Student: The target is the bacterial large ribosomal subunit protein uL24: MTDNKKKSLHVKTGDRVIVTAGKDKGKTGNVKKAIPSEAKVIVEGVNMVTKAQKANPMLGIQGGLNKIEAPLDSSNVMVVCPSCEKPTRVGHEVKDGKKVRVCKKCGETLDV

The starting design is a 67-residue minibinder: SFDERAFRILLRIFREIIRAKYISERDLEAYIRLFERIYRRMKDKDYRDRLEVQINILRRMLRRLQQ

Backbone model:
Amino acid sequence: MTDNKKKSLHVKTGDRVIVTAGKDKGKTGNVKKAIPSEAKVIVEGVNMVTKAQKANPMLGIQGGLNKIEAPLDSSNVMVVCPSCEKPTRVGHEVKDGKKVRVCKKCGETLDV
Amino acid sequence: SFDERAFRILLRIFREIIRAKYISERDLEAYIRLFERIYRRMKDKDYRDRLEVQINILRRMLRRLQQ
């Protein structure tokens, strides 16, 4: 858990992450959406569930079963650094007056 | 494979761009076009996902240079 209160995650939309725990442990994927308010992320191809879609004849929707990525607890993913290609914890630096994430393994920035 | 070899080359270039003290807008645009051309030819989803992250980072760098 980060020391930042509430709406800050170590993971952002567009990051590549690896799942560190649970049924999808070891899987990698790109983050489709970060949900800081719930401390969750949606990762492509990870935590797949089947969701029923209700039929709506007025809109031409027949209904059925859809597979979608369900939100995943952000504590169960690590960022994969695009420079060193390794799972890493994130550090922070101030750059141009903005706090940016850096890779703790190779030191390269994760934000530009 | 093509995807693996191409990714290794592009990763080396990506690291050089990130570490560079200076890169011109023109050069960065040229690198982005190269990365995107290779991306369109790649078939392996894992390599495509990895390269996509790099391309998005380079595009953000370009936007900052254009400010």
């Amino acid at each position: 858990m980060t020391d930042n209160k509430k709406k800050s995650l170590h993971v952002k939309t567009g990051d590549r992450v690896i799942v560190t725990a649970g049924k999808d442990k070891g899987k990698t994927g790109n983050v489709k959406k970060a949900i800081p308010s719930e401390a969750k992320v949606i990762v492509e191809g990870v935590n797949m569930v089947t969701k029923a879609q209700k039929a709506n004849p007025m809109l031409g929707i027949q209904g059925g079963l859809n597979k979608i990525e369900a939100p995943l607890d952000s504590s169960n993913v690590m960022v994969v650094c695009p420079s060193c290609e390794k799972p890493t914890r994130v550090g922070h630096e101030v750059k141009d007056g903005k706090k940016v994430r850096v890779c703790k393994k190779c030191g390269e920035t994760l934000d530009v | 494979s093509f995807d693996e070899r191409a990714f290794r080359i592009l990763l080396r270039i990506f690291r050089e761009i990130i570490r560079a003290k200076y890169i011109s807008e023109r050069d960065l645009e040229a690198y982005i076009r190269l990365f995107e051309r290779i991306y369109r030819r790649m078939k392996d989803k894992d390599y495509r996902d990895r390269l996509e992250v790099q391309i998005n980072i380079l595009r953000r760098m370009l936007r900052r240079l254009q400010q």

Where do they meet?

Tutor: The target offers strand residues, including R16, T28 and N30, and loops bearing nonpolar P82 and V112, polar S83, and acidic E85 and E108. The binder faces this site with helices 1 and 3. Every structure and binding outcome here is computed rather than measured.

Student: Binder R64, in helix 3, rests against target V112 and hydrogen-bonds to its backbone. Is R64Y a predicted improvement or a regression?

Tutor: A large regression, with no reliable bound arrangement. A rigid tyrosine ring probably cannot reproduce arginine's flexible, charged reach.

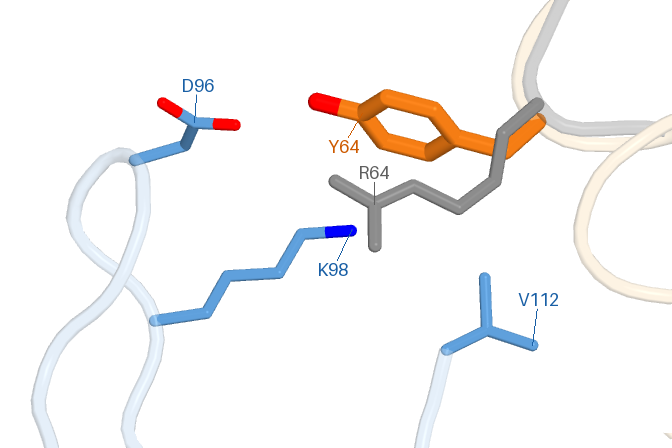
R64Y near target D96, K98 and V112, with the old side chain gray, the new one orange and target residues blue. Here and below, any dashes link polar atoms that lie close in one sampled model; the text counts only contacts that most of the models share.

Student: Binder I57, in helix 3, touches target P82 and V112. Would you expect I57L to help engagement?

Tutor: Yes, it should help, and this mutant becomes the current lead. Leucine keeps both partners, so moving the branch point may simply fit this nonpolar patch better.

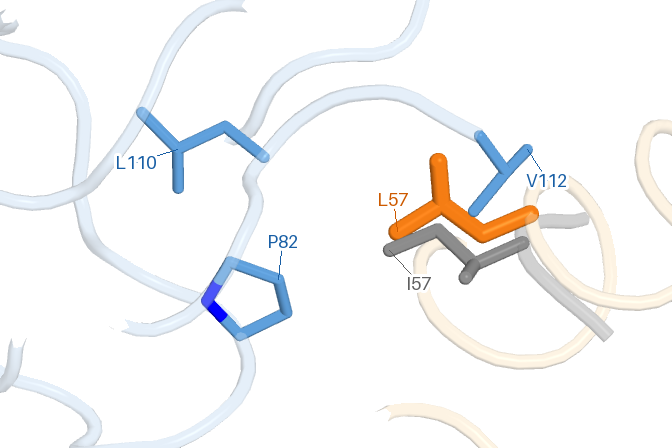
I57L beside target P82, L110 and V112.

Student: One turn along, binder R60 leans on target V112. Could R60K give a tighter hold?

Tutor: No, a looser hold is predicted. Lysine keeps the charge and still touches V112, so the contacts leave the decline unexplained.

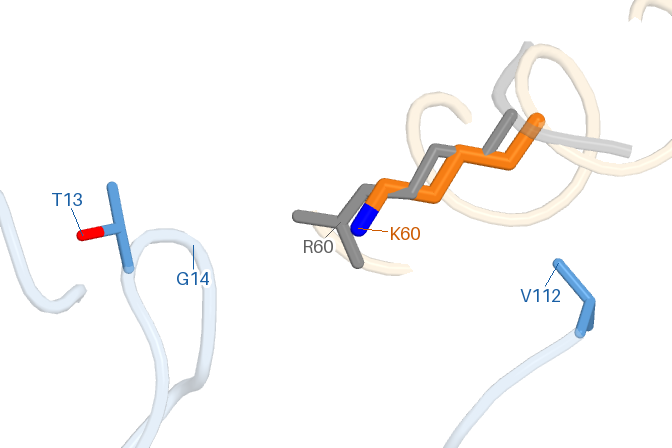
R60K with target T13, G14 and V112.

Student: In helix 1, binder F14 lies against target P82. True or false: F14L would boost affinity.

Tutor: False; predicted affinity falls steeply, and the binder's placement becomes uncertain. Aromatic rings pair well with proline, and the smaller leucine probably covers it poorly.

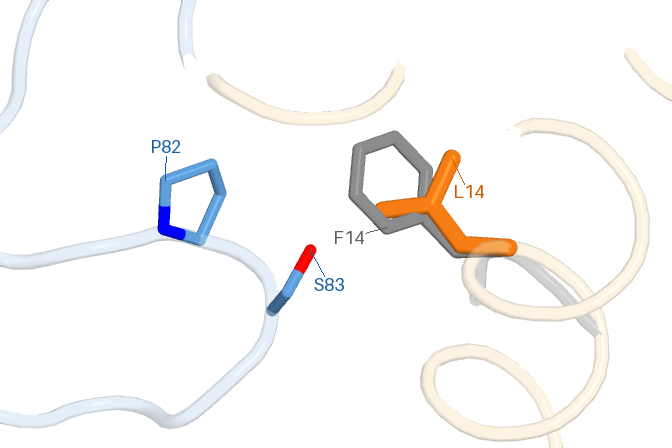
F14L overlaid on the earlier pose, near target P82 and S83.

Student: R60E reverses the charge of the binder arginine touching target V112. Is that a stronger binder than the current lead, or a weaker one?

Tutor: A far weaker one in the prediction, with no dependable pose. V112 ends the target chain and follows D111, so glutamate may be repelled by nearby negative charge.

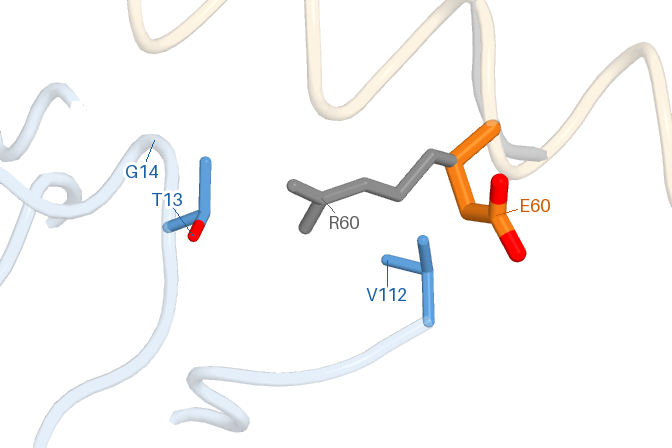
R60E overlaid on the earlier pose, near target T13, G14 and V112.

Student: Binder R19, in helix 1, lies against target E108 and forms a salt bridge with it. Is R19N an improvement or a regression?

Tutor: A severe predicted regression, and no convincing complex emerges. Asparagine is short and neutral, so it likely offers E108 neither reach nor charge.

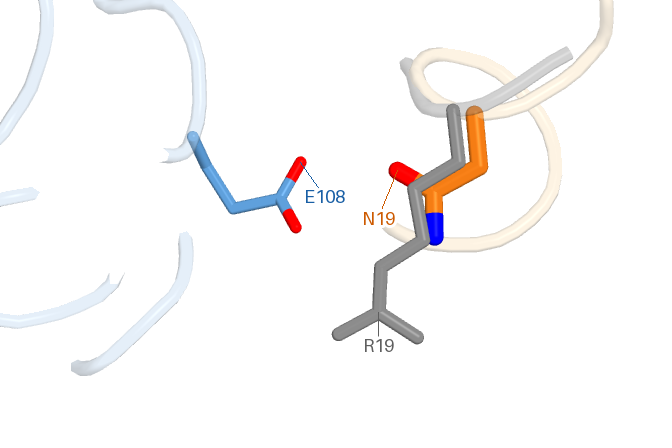
R19N overlaid on the earlier pose, near target E108.

Student: Binder R15, also in helix 1, touches target S83 and hydrogen-bonds to its backbone. Should R15I help engagement?

Tutor: No, it is expected to hinder it greatly, leaving the pose unresolved. Isoleucine's side chain cannot donate a hydrogen bond, which may cost the binder an anchor on this loop.

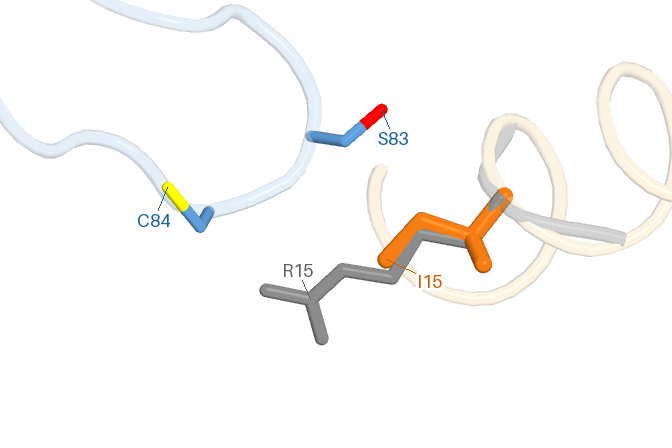
R15I overlaid on the earlier pose, near target S83 and C84.

Student: In helix 3, binder D49 makes a backbone hydrogen bond to target N30 and sits near negative target E44, while binder R60 touches V112. Could D49G with R60K tighten the hold?

Tutor: Yes, a tighter hold is predicted, and both changes join I57L in the current lead. The N30 bond and V112 contact persist, though binder K45 loses its salt bridge to E44. Since R60K alone is unfavorable, the gain points to D49G, perhaps through relieving repulsion with E44.

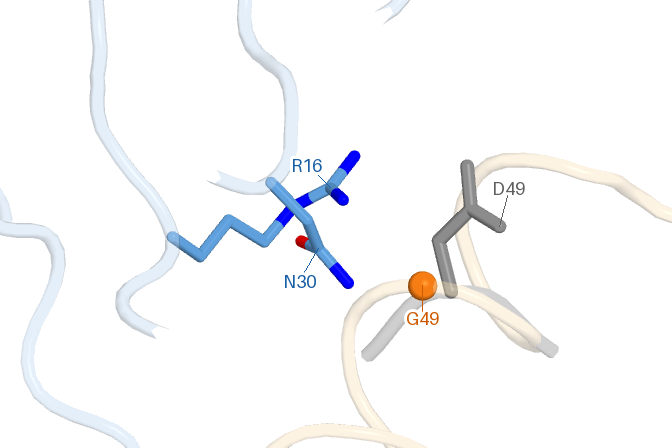
D49G with target R16 and N30.

Student: In helix 1, binder F7 contacts target E85, and binder R15 bonds to the S83 backbone. True or false: F7L with R15H would raise affinity.

Tutor: False; computed affinity drops sharply, with no trustworthy placement. Histidine may be too short to reach S83, consistent with R15I, but the two changes' effects cannot be separated.

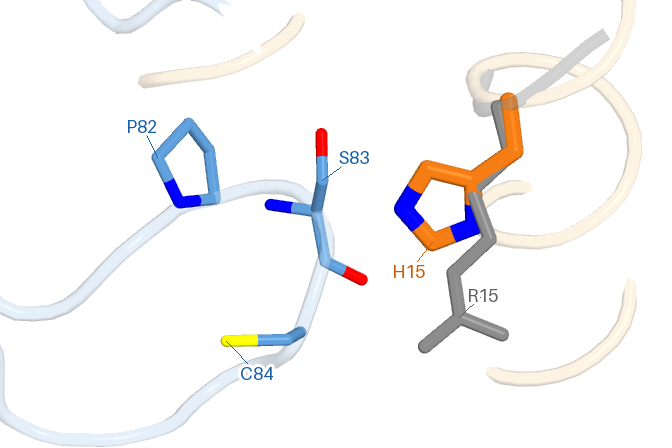
R15H overlaid on the earlier pose, near target P82, S83 and C84.

Student: Binder K60 now rests on target V112. Does K60A make a stronger binder or a weaker one?

Tutor: A much weaker one, as modelled. Alanine still touches V112, and binder F14 and L57 even gain contacts with target S83 and D111, respectively. Those contacts don't explain the drop; losing positive charge near the target's chain end might.

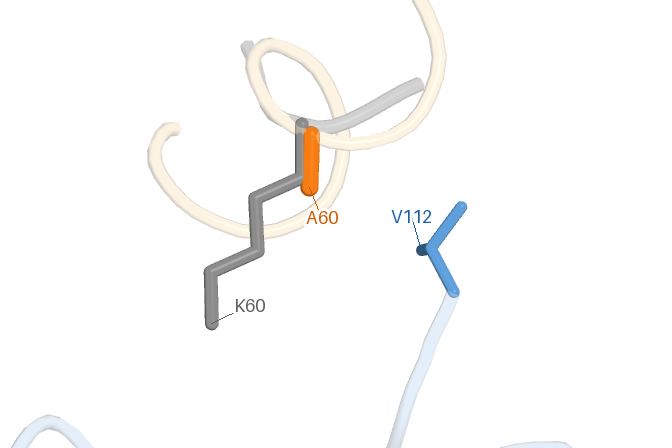
K60A beside target V112.

Student: In the current lead, binder R64 forms a salt bridge with target D96 and lies near positive target K98. Is R64Q an improvement or a regression?

Tutor: A large predicted regression. Glutamine hydrogen-bonds to the V112 backbone but gives up the salt bridge. Together with R64Y, this suggests that the charge matters here.

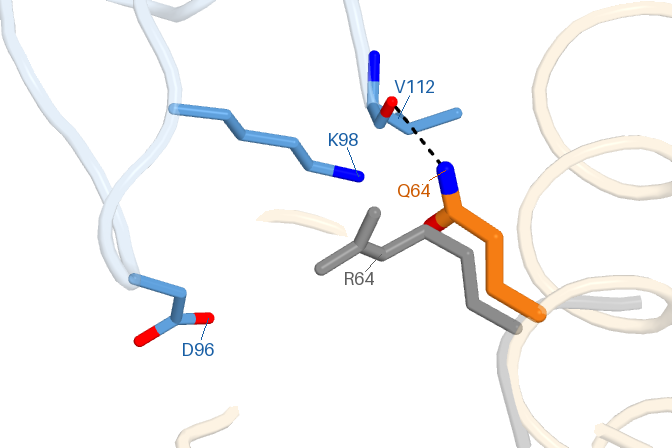
R64Q with target D96, K98 and V112.

Student: In helix 3, binder D46 pairs with positive target R16, and binder Q54 hydrogen-bonds to the target's P82 backbone. Would you expect D46E with Q54L to help?

Tutor: No, engagement should suffer badly, and the pose is uncertain. Leucine cannot make glutamine's hydrogen bond, and the longer acid may fit differently against R16. Either or both could be responsible.

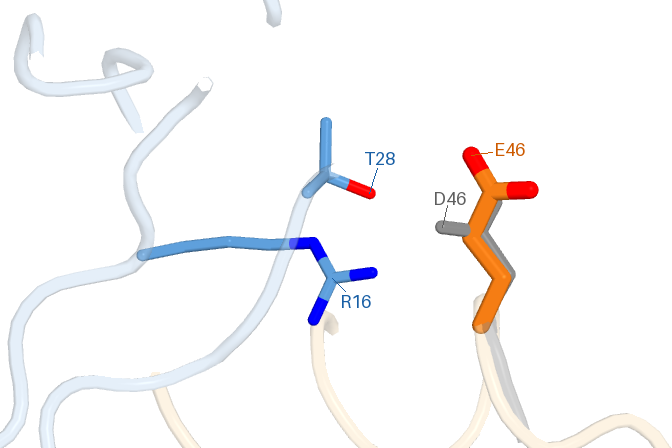
D46E overlaid on the earlier pose, near target R16 and T28.

Student: Binder R19 has both packing and a salt bridge with target E108. Could R19K give a tighter hold?

Tutor: No, the predicted hold stays similar, and the current lead keeps arginine. Lysine still touches E108, without the salt bridge. Set beside R19N, this suggests that a long, positive side chain matters more than that exact pairing.

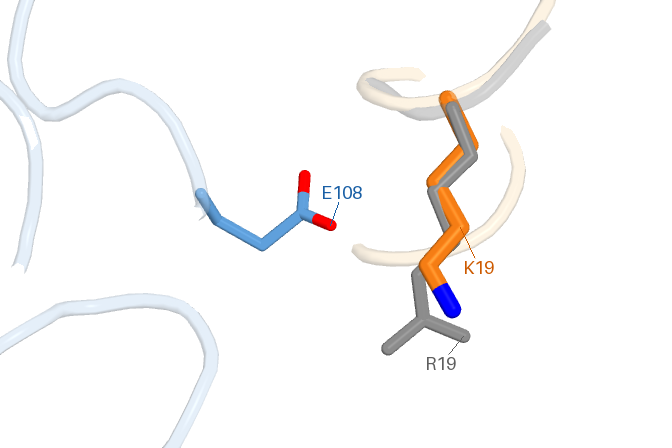
R19K beside target E108.

Student: True or false: K60M, replacing the binder lysine against target V112, would boost affinity.

Tutor: False; modelled affinity falls heavily, with no well-defined complex. Methionine offers similar length without the charge. Along with the alanine and glutamate mutants, that implies position 60 needs to be positive.

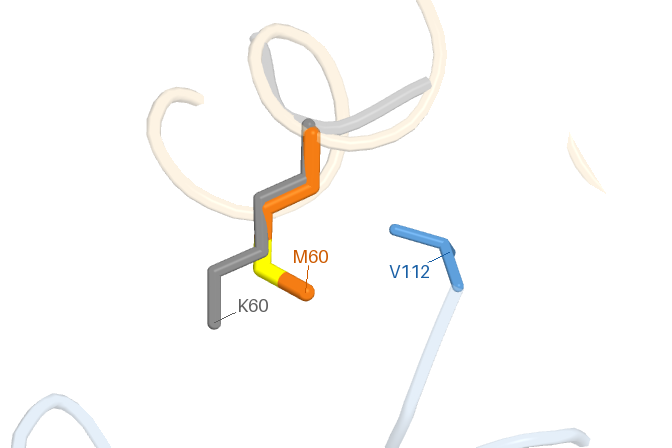
K60M overlaid on the earlier pose, near target V112.

Student: Binder E52, in helix 3, only grazes target N30. Is the E52M mutant stronger or weaker?

Tutor: Neither; it is predicted to bind equivalently, so E52 stays. Methionine also just brushes N30, and the position is probably too peripheral for the swap to matter.

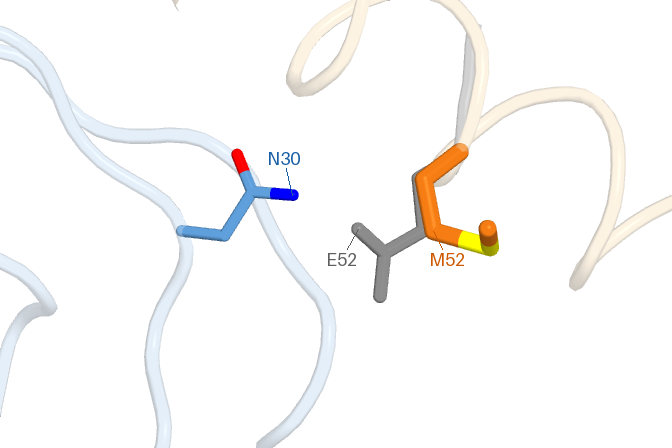
E52M near target N30.

Student: Binder D46 has its salt bridge to target R16, and binder M61, also in helix 3, touches target V112. Is D46E with M61I an improvement or a regression?

Tutor: A major computed regression. E46 keeps the bridge and adds a hydrogen bond to target T28, while I61 still meets V112, so the contacts offer no explanation. Both mutants containing D46E fare poorly, but neither isolates it.

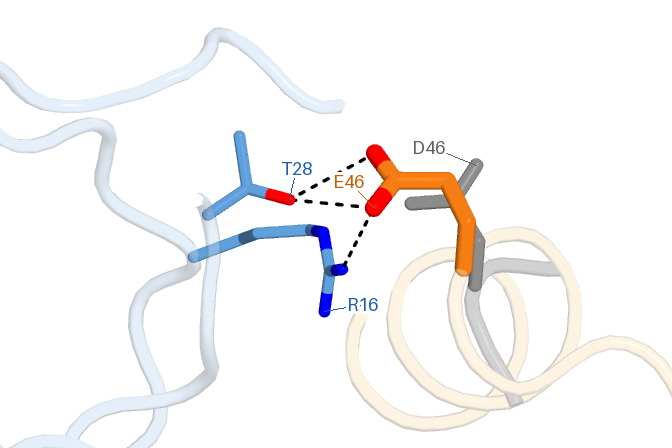
D46E with target R16 and T28.

Student: Binder Q54 hydrogen-bonds to the backbone of target P82. Would you expect Q54K to help engagement?

Tutor: Yes, it should help, and it enters the current lead. Lysine keeps that bond, lies against P82 and forms a salt bridge with target E85. Elsewhere, binder L11 loses touch with target S83, and binder R50's charge is no longer close to target R16's. The likely benefit is adding a charge pair while preserving the backbone bond, neither of which leucine could supply.

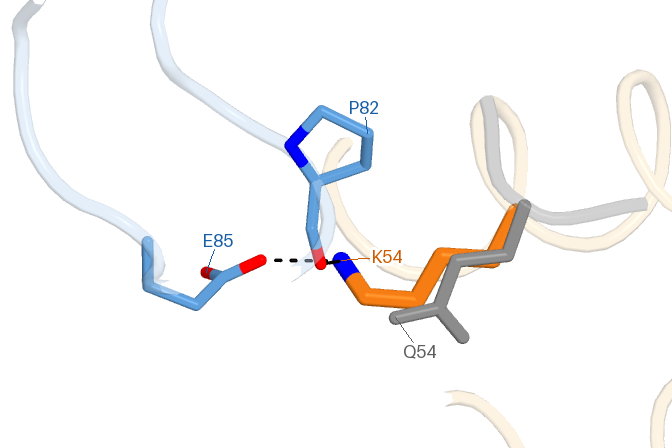
Q54K with target P82 and E85.

Student: Which design comes out best overall?

Tutor: The one carrying D49G, Q54K, I57L and R60K. It is predicted to bind far better than the start, with a confidently modelled interface. Its sequence is: SFDERAFRILLRIFREIIRAKYISERDLEAYIRLFERIYRRMKDKDYRGRLEVKINLLRKMLRRLQQ

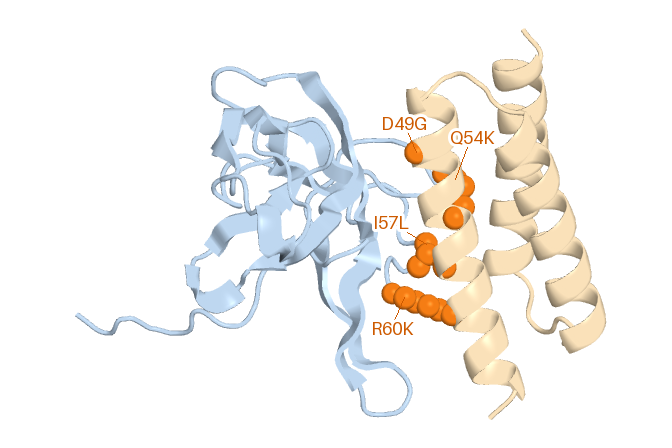
The final complex, with the target pale blue, the binder pale orange and side chains that differ from the start as orange spheres.

Student: So what does this target want from a binder?

Tutor: The predictions favor nonpolar cover for target P82 and V112: an aromatic ring at binder position 14 and leucine at 57, with M61 alongside. Around that patch they favor long, positive binder side chains: R15 for the target's S83 backbone, arginine or lysine at 19 for E108, K54 for the P82 backbone and E85, and R64 near V112 and D96. Position 60 also favors positive charge, with arginine ahead of lysine in the direct comparison.

Binder F7, L11 and R50 flank target E85. On the strands, binder D46 pairs with target R16, and glycine at 49 keeps the backbone bond to N30 without placing an acid near target E44.

The predictions argue against shrinking the ring at 14 to leucine, putting short side chains at 15 or 19, or removing the positive charge at 60 or 64. F7L, R15H, D46E, Q54L and M61I also call for caution, although each appears only as part of a pair.